Scientist: The target is a DpnD/PcfM family protein from Clostridium, possibly just one domain of it.

Target sequence: MLDKEIREIKYIGSREVLNIIRDRYKKENVGLFICFNYSEKEILAINNLNCSAEVETFVDIYKATDWLKNTSNNEEQEFIVEIKELLSARVKILAKDSFEAITKACNMYKEEKVVLDYNNLLATEYVVVG

Starting binder sequence: EEEEEEELKEFEAKIYDELKELQEEFMKKFSKATPEEEEELLDEVIDELEKIADKYEEFADEEDADAFWDVVLKYLINFLKVIRKKR

Predicted complex (target, then binder):
């Protein structure tokens, strides 16, 4: 299911290309992409199925798509995936200013009066690290 | 109004000079880079390209900014071709 969606060619703009290549290890940037560079009259193909962000330029859209199909072969490789969680809790604190409020919240956290767990999960991020 | 147009021209010239300087700095660093340093250099030039594009976006209107991103992309592709020895 997800594998089928990742292998669908996505069309992106020039700004997104920089993001894909810079953050090539992020889950949302894994996939196959095409960008039309209208100013240069070029077609950019990006294969980031393996987080390597392989790039090739073409003048013919059919050659770009064929290249993506040929370079997306499914030989298995070893990866390391980092799983990151963003946990958050909001607490009401009486204080004379924001610095005192933060200090009180910090003390509450250190004293385990505020405990972050699964119920505080806001987001999970998956990053390939190697 | 003419003063604003002249200021835009001078700003754009400075931005394009920054792109040329980045390209020159890249070629110097790449010529001495190890394979490991080559990928680090890629990340570095992407960060610099984004900074230059962000400067342009703060000054330019939306149409000009979009067109400038195509220029930025062209520089990125050229850097990639050098680093990865196109196949």
């Amino acid at each position: 299911m997800l594998d089928k969606e990742i292998r669908e060619i996505k069309y992106i703009g020039s700004r997104e290309v920089l993001n894909i290549i810079r953050d090539r290890y992020k889950k949302e940037n894994v996939g196959l992409f095409i960008c039309f560079n209208y100013s240069e009259k070029e077609i950019l193909a990006i294969n980031n199925l393996n987080c390597s962000a392989e790039v090739e330029t073409f003048v013919d859209i059919y050659k770009a798509t064929d290249w993506l199909k040929n370079t997306s072969n499914n030989e298995e490789q070893e990866f390391i995936v980092e799983i990151k969680e963003l946990l958050s809790a909001r607490v009401k604190i009486l204080a004379k200013d924001s610095f005192e409020a933060i200090t009180k919240a910090c003390n509450m956290y250190k004293e385990e009066k505020v405990v972050l767990d699964y119920n505080n999960l806001l987001a999970t991020e998956y990053v390939v690290v190697g | 109004e003419e003063e604003e147009e002249e200021e835009l021209k001078e700003f754009e010239a400075k931005i394009y000079d920054e792109l040329k300087e980045l390209q020159e700095e890249f070629m110097k660093k790449f010529s001495k880079a190890t394979p490991e340093e080559e990928e680090e250099l890629l990340d570095e030039v992407i960060d610099e390209l984004e900074k230059i594009a962000d400067k342009y976006e703060e000054f330019a209107d939306e149409e000009d900014a979009d067109a400038f991103w195509d220029v930025v992309l062209k520089y990125l592709i050229n850097f990639l071709k050098v680093i990865r020895k196109k196949r």

Colleague: Every structure and binding outcome here comes from prediction, and none from measurement.

Scientist: How does the binder edit K86I affect the predicted favourability of binding?

Colleague: It is essentially unaffected. Lys86, on the binder's third helix, forms a salt bridge with target Glu56 and a hydrogen bond to the backbone of target Val55. Isoleucine simply rests against both, so those polar bonds seem dispensable. The starting binder remains the template, the best design so far, on which each new one is built.

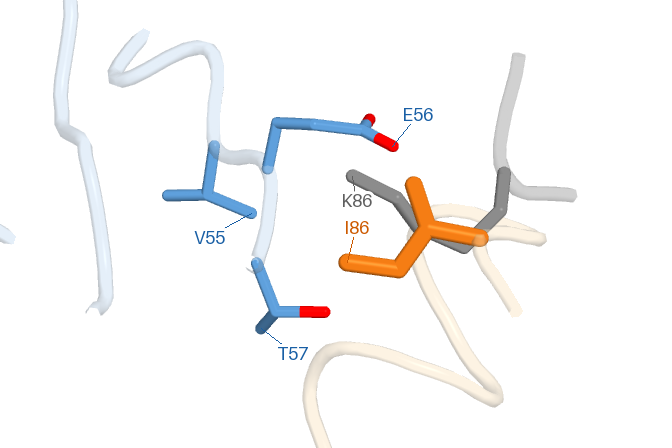
K86I beside target Val55, Glu56 and Thr57, with the old side chain gray, the new one orange and target residues blue. Only one of the repeated predictions is pictured each time, with dashes for its possible hydrogen bonds; the text goes by what most predictions agree on, which may be fewer bonds.

Scientist: After L42N+K86R, does predicted binding go down?

Colleague: Yes, it goes down. Leu42, on the binder's second helix, only grazes target Ile21, and neither new residue keeps a steady target contact. Since isoleucine is tolerated at 86, the loss of Leu42 may be responsible, but the edits aren't separated. The template stays.

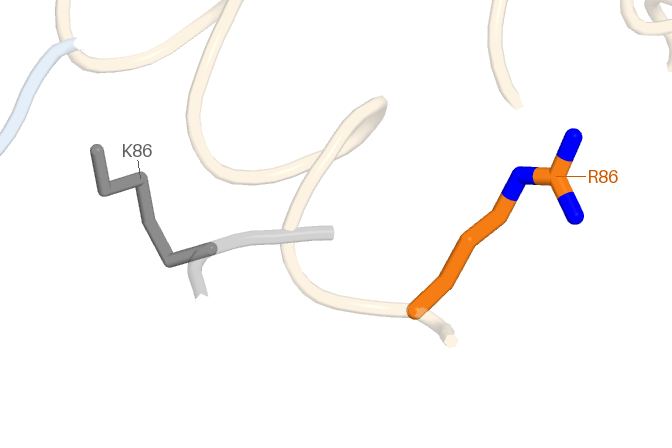
K86R, with the old binder laid onto the new pose and no target residue near enough to draw.

Scientist: What's the predicted effect of L80N+K86N?

Colleague: Negative. Binder Leu80, on the third helix, lies against Val55 in a target strand, and with both asparagines no reliable pose emerges. A short polar side chain may suit that greasy spot poorly, though the edit at 86 could contribute. Neither is kept.

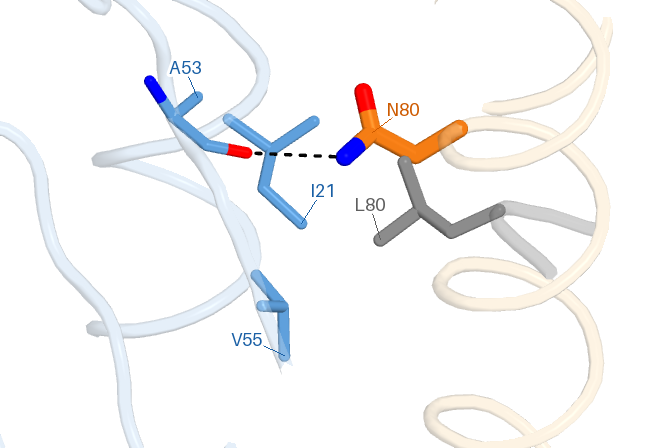
L80N near target Ile21, Ala53 and Val55.

Scientist: Explain what L80K does to binding.

Colleague: It greatly enhances predicted binding. Lysine keeps leucine's contact with target Val55, reaches target Ile21 and hydrogen-bonds to the backbone of Ala53 in a target loop. Its long carbon chain probably supplies the packing while its amine finds a polar partner. This design becomes the template.

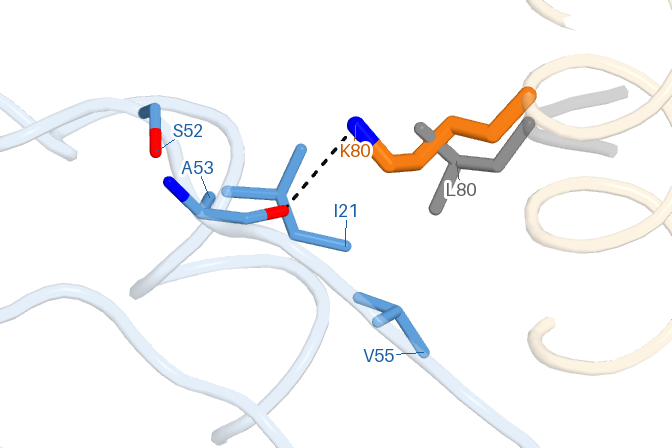
L80K among target Ile21, Ser52, Ala53 and Val55.

Scientist: Tell me if D43F+D70W compromises binding.

Colleague: Yes, predicted binding is compromised. Binder Phe43 leans on target Arg22 but lacks aspartate's salt bridge with target Arg24. On the third helix, Asp70 hydrogen-bonds to target Ser14, Ser39 and nearby backbone. Tryptophan trades that for packing on target Ser14, Cys35, Phe36, Asn37 and Leu44. Added bulk apparently doesn't repay the lost polar bonds, so the template stands.

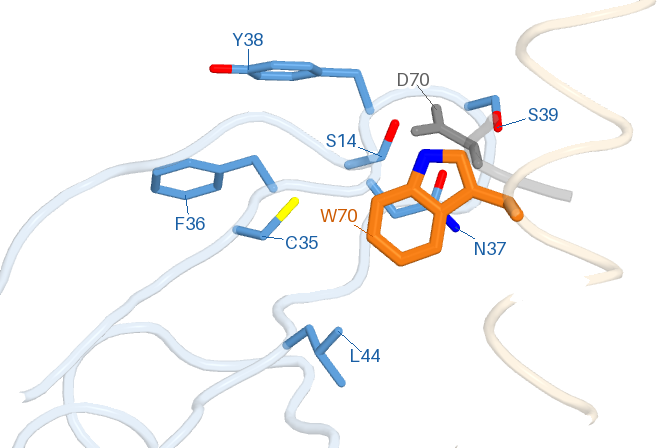
D70W with target Ser14, Cys35 through Ser39, and Leu44.

Scientist: What happens to the favourability of binding with L42H+L73I?

Colleague: It is predicted to go down. Binder His42 skims target Ile21, as leucine does. Binder Leu73 nestles among target Ser14, Val17, Leu18 and Leu44, and isoleucine loses Leu44. Branching nearer the backbone may shorten its reach, although histidine could share the blame. Both edits are dropped.

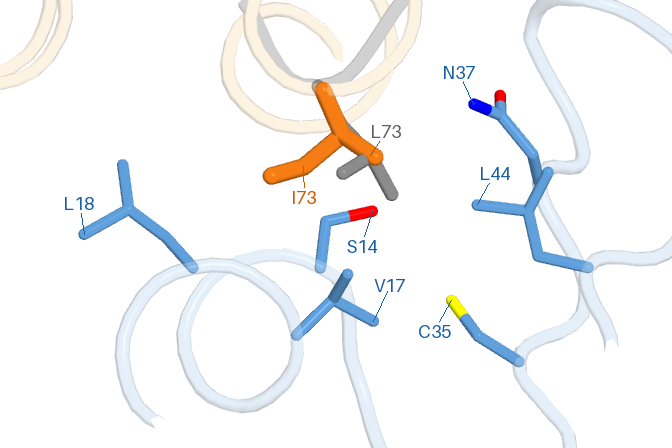
L73I with target Ser14, Val17, Leu18, Cys35, Asn37 and Leu44.

Scientist: Does binding go down after D70E?

Colleague: Yes, sharply in the prediction, and no dependable pose remains. Glutamate keeps the charge but is one carbon longer. Binder Asp70's hydrogen bonds around target Ser14 and Ser39 probably demand an exact reach, so the template keeps aspartate.

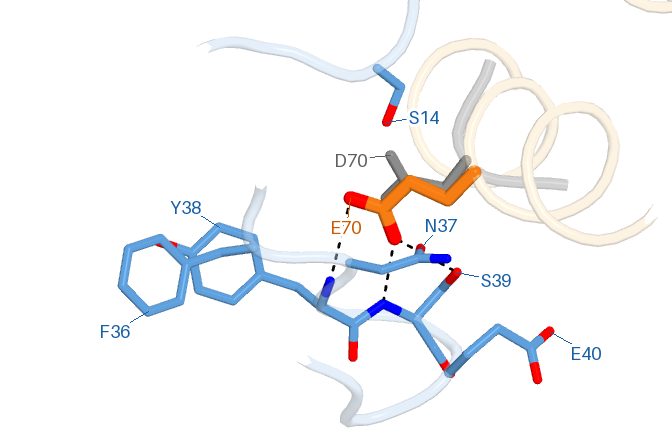
D70E near target Ser14 and Phe36 through Glu40.

Scientist: Briefly, what's the effect of A67L+W69Q?

Colleague: Strongly negative, as modelled. In the template, binder Ala67 makes a backbone hydrogen bond to target Ser39, and binder Trp69 lies against target Arg15. The variant can't be placed with confidence. Leucine might crowd the interface, or glutamine might miss the ring's broad surface. We keep neither.

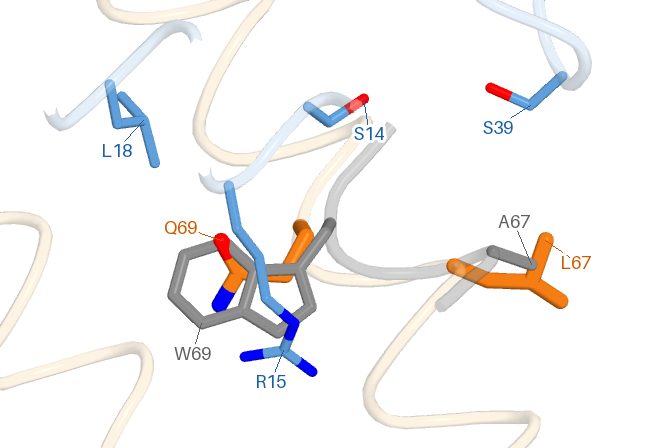
W69Q and A67L near target Ser14, Arg15, Leu18 and Ser39.

Scientist: What does F30I+E50L do to binding?

Colleague: It enhances predicted binding. Position 30, on the binder's first helix, has no steady target contact either way. On the second helix, Glu50 gives up its salt bridge with target Arg22, and leucine settles onto target Leu18, which binder Val72 now touches too. Covering that hydrophobic residue plausibly helps, though Ile30 could act indirectly. Both enter the template.

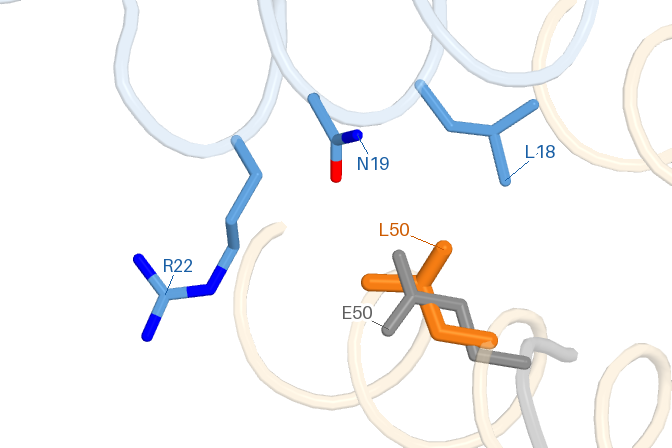
E50L beside target Leu18, Asn19 and Arg22.

Scientist: Does L49S+D70L compromise binding?

Colleague: Yes, severely in the prediction, leaving no trustworthy pose. Serine removes binder Leu49's hydrophobic contact with target Leu18, and leucine at 70 can't make aspartate's side-chain hydrogen bonds to target Ser14 and Ser39. Either could be costly, so the template is unchanged.

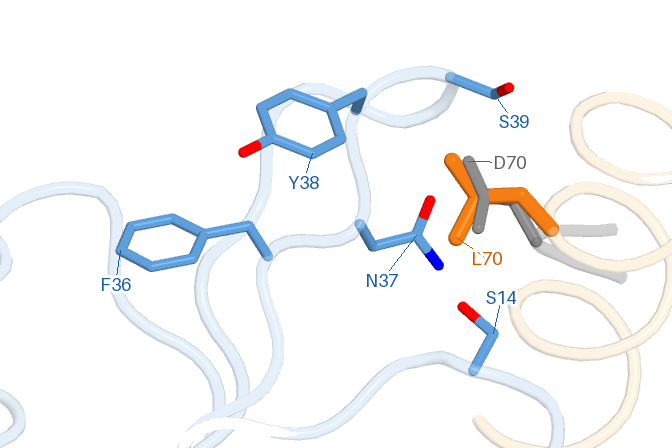
D70L, laid onto the earlier design's pose, near target Ser14 and Phe36 through Ser39.

Scientist: How is the favourability of binding affected by E39M+K80Y?

Colleague: The prediction goes down. Binder Glu39, on the second helix, pairs with target Arg24, which uncharged methionine hardly reaches. Binder Tyr80 reproduces lysine's contacts with target Ile21, Val55 and the Ala53 backbone, while binder Asp70 loses some of its own. The missing salt bridge is a suspect, but tyrosine isn't cleared. Neither is adopted.

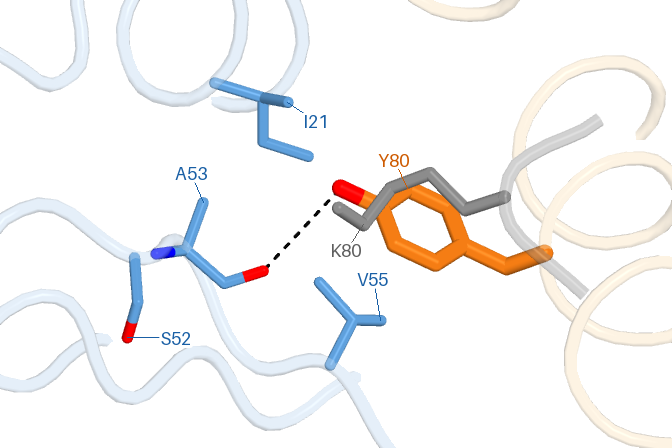
K80Y among target Ile21, Ser52, Ala53 and Val55.

Scientist: After I77N, is binding weaker?

Colleague: Yes, it is predicted to weaken. Binder Ile77 sits on Leu44 and Val55 in the target's strands. Asparagine keeps Leu44 and hydrogen-bonds to target Thr57, but loses Val55. This surface seems to value hydrophobic cover over the new bond, and isoleucine stays.

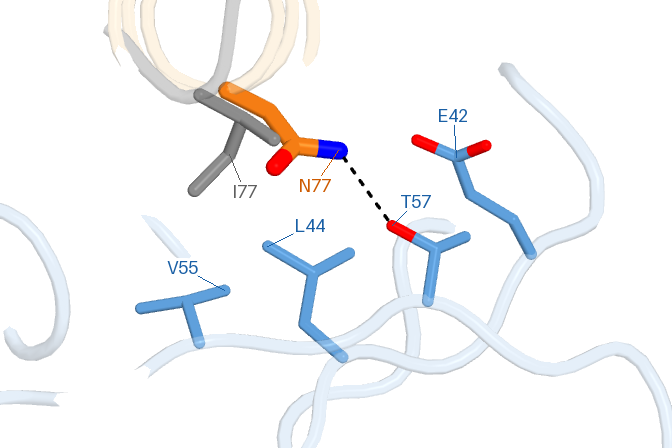
I77N with target Glu42, Leu44, Val55 and Thr57.

Scientist: What's the predicted effect of V71K+L76V?

Colleague: Positive. Both sit on the binder's third helix. Val71 has no steady target contact, and lysine just brushes target Glu40. Val76 touches target Leu18 and Ile21, as leucine does. Charge attraction or a snugger fit could help, but the contacts don't really explain the gain. This pair joins the template.

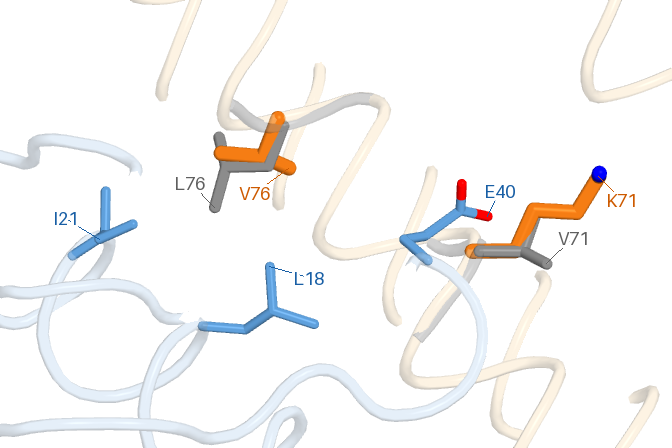
L76V and V71K with target Leu18, Ile21 and Glu40.

Scientist: Explain what P35V+K51A does to binding.

Colleague: It leaves predicted binding about unchanged. Both positions lie on the binder's second helix, without steady target contact before or after. Binder Ile46 slips off target Ile21 at no evident net cost. The template stays as it is.

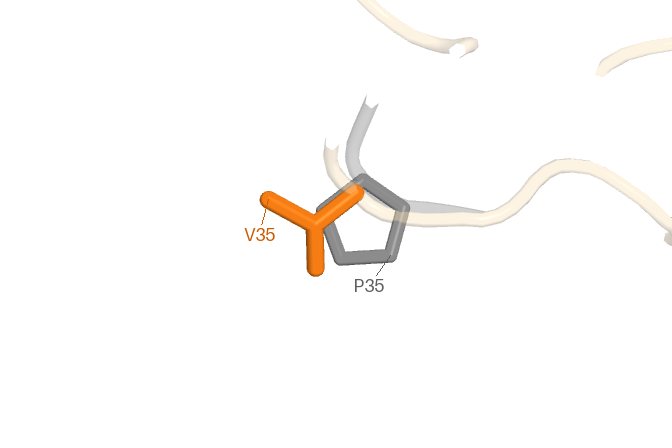
P35V, with no target residue near enough to draw.

Scientist: Tell me if K80A compromises binding.

Colleague: Yes, predicted binding suffers greatly. Alanine reaches none of lysine's partners, target Ile21, Val55 and Ala53, and binder Asp43 and Asp47 also lose contacts with target Arg22. This lone edit supports the need for a long side chain at 80, so lysine remains.

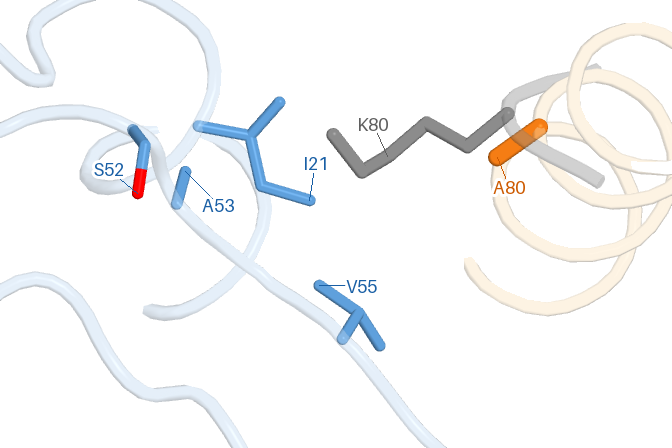
K80A near target Ile21, Ser52, Ala53 and Val55.

Scientist: How does W69Y affect the favourability of binding?

Colleague: It is predicted to be about the same. Binder Tyr69 lies against target Arg15 and Leu18, just as tryptophan does here, so a smaller aromatic ring appears sufficient. The template retains tryptophan.

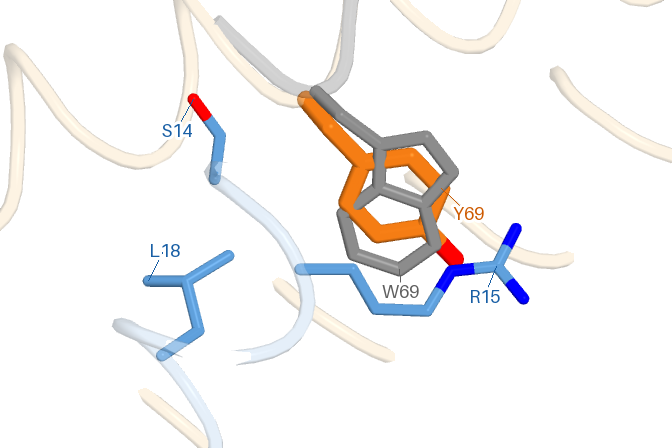
W69Y beside target Ser14, Arg15 and Leu18.

Scientist: Does binding go down with I46A+R84Q?

Colleague: Yes, the prediction drops. Binder Ile46 covers target Ile21 and Arg22, whereas alanine touches only Arg22. On the third helix, Arg84 forms a salt bridge with target Glu56. Glutamine instead rests on target Glu54 and hydrogen-bonds to the Val55 backbone. Lost packing and lost charge pairing could both matter, and neither edit is kept.

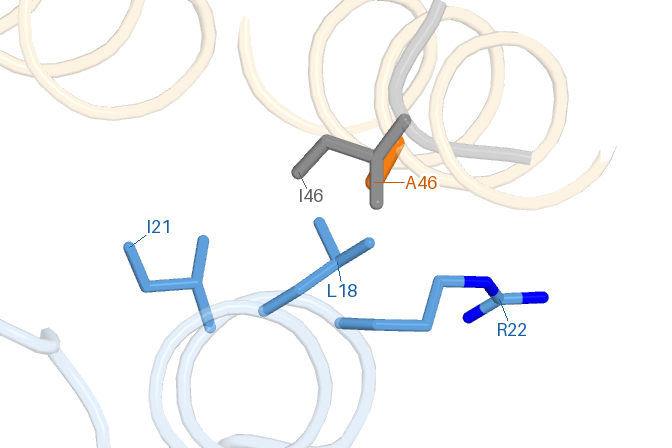
I46A near target Leu18, Ile21 and Arg22.

Scientist: And the predicted effect of D43V+R84Q?

Colleague: Negative. Binder Asp43 forms salt bridges with target Arg22 and Arg24, while valine merely touches Arg22. Binder Gln84 again swaps target Glu56 for Glu54 and the Val55 backbone, and binder Leu50 and Val72 leave target Leu18. Removing charge pairs on both helices probably hurts. The template holds.

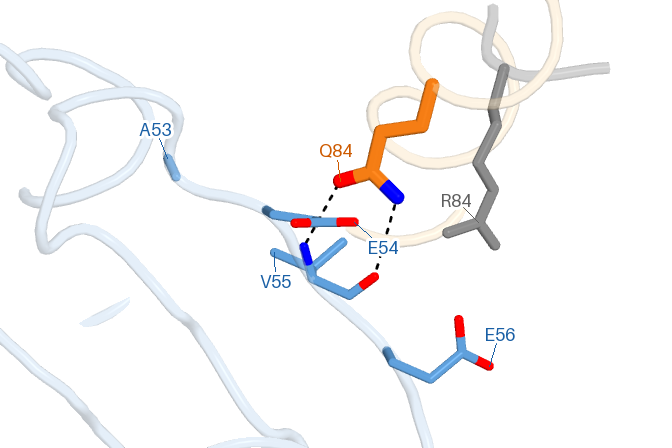
R84Q with target Ala53, Glu54, Val55 and Glu56.

Scientist: What does E39M+R84Q do to binding?

Colleague: It impairs predicted binding. Binder Met39 lies against target Arg24 without a salt bridge, and binder Gln84 shifts as before. Binder Lys81 picks up target Glu56, but Lys80 loses target Ile21. Every design with R84Q fares worse, which suggests arginine matters, though that edit never appears alone. These edits are dropped too.

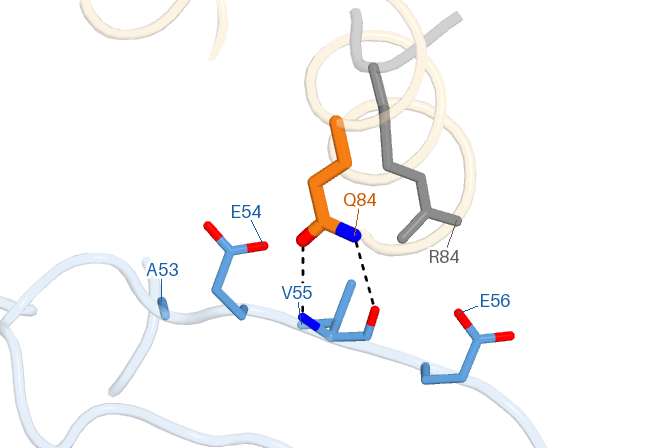
R84Q beside target Ala53 through Glu56.

Scientist: Which design is best overall?

Colleague: The template carrying F30I+E50L+V71K+L76V+K80K's parent change, L80K. It has a confidently modelled interface and is predicted to bind far better than the start.

Final sequence: EEEEEEELKEFEAKIYDELKELQEEFMKKISKATPEEEEELLDEVIDELLKIADKYEEFADEEDADAFWDKVLKYVINFKKVIRKKR

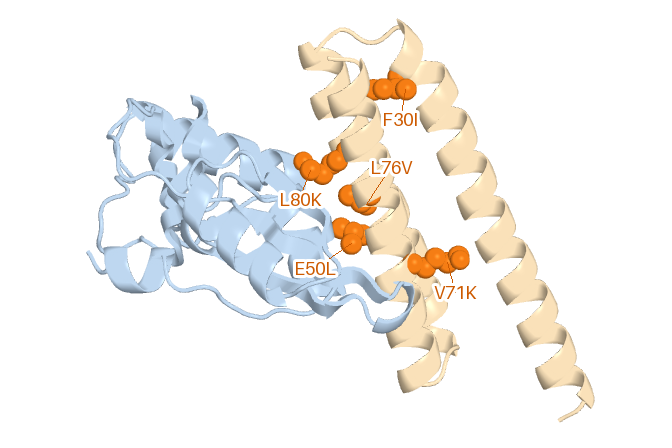
The final complex, with the target pale blue, the binder pale orange and side chains that differ from the start as orange spheres.

Scientist: What does this target want from a binder?

Colleague: The predictions favor a hydrophobic centre with polar anchors around it. The clearest requirements, each backed by a single edit, are on the binder's third helix. They are aspartate at 70 for target Ser14 and Ser39, a hydrophobic residue such as isoleucine at 77 for target Leu44 and Val55, and lysine at 80, long enough to cross target Ile21 and Val55 and bond to the Ala53 backbone.

With less certainty, they favor hydrophobic binder residues at 46, 49, 50, 73 and 76 around target Leu18 and Ile21, and an aromatic ring at 69 against target Arg15. Acidic binder residues at 39 and 43 suit target Arg22 and Arg24, and arginine at 84 suits target Glu56. Binder positions 35, 51 and 86 look more forgiving.

The changes to avoid are replacing binder Asp70, even with glutamate, shortening Lys80, putting small polar residues on the hydrophobic patches and stripping the salt bridges to target Arg24 and Glu56 made by binder positions 39, 43 and 84.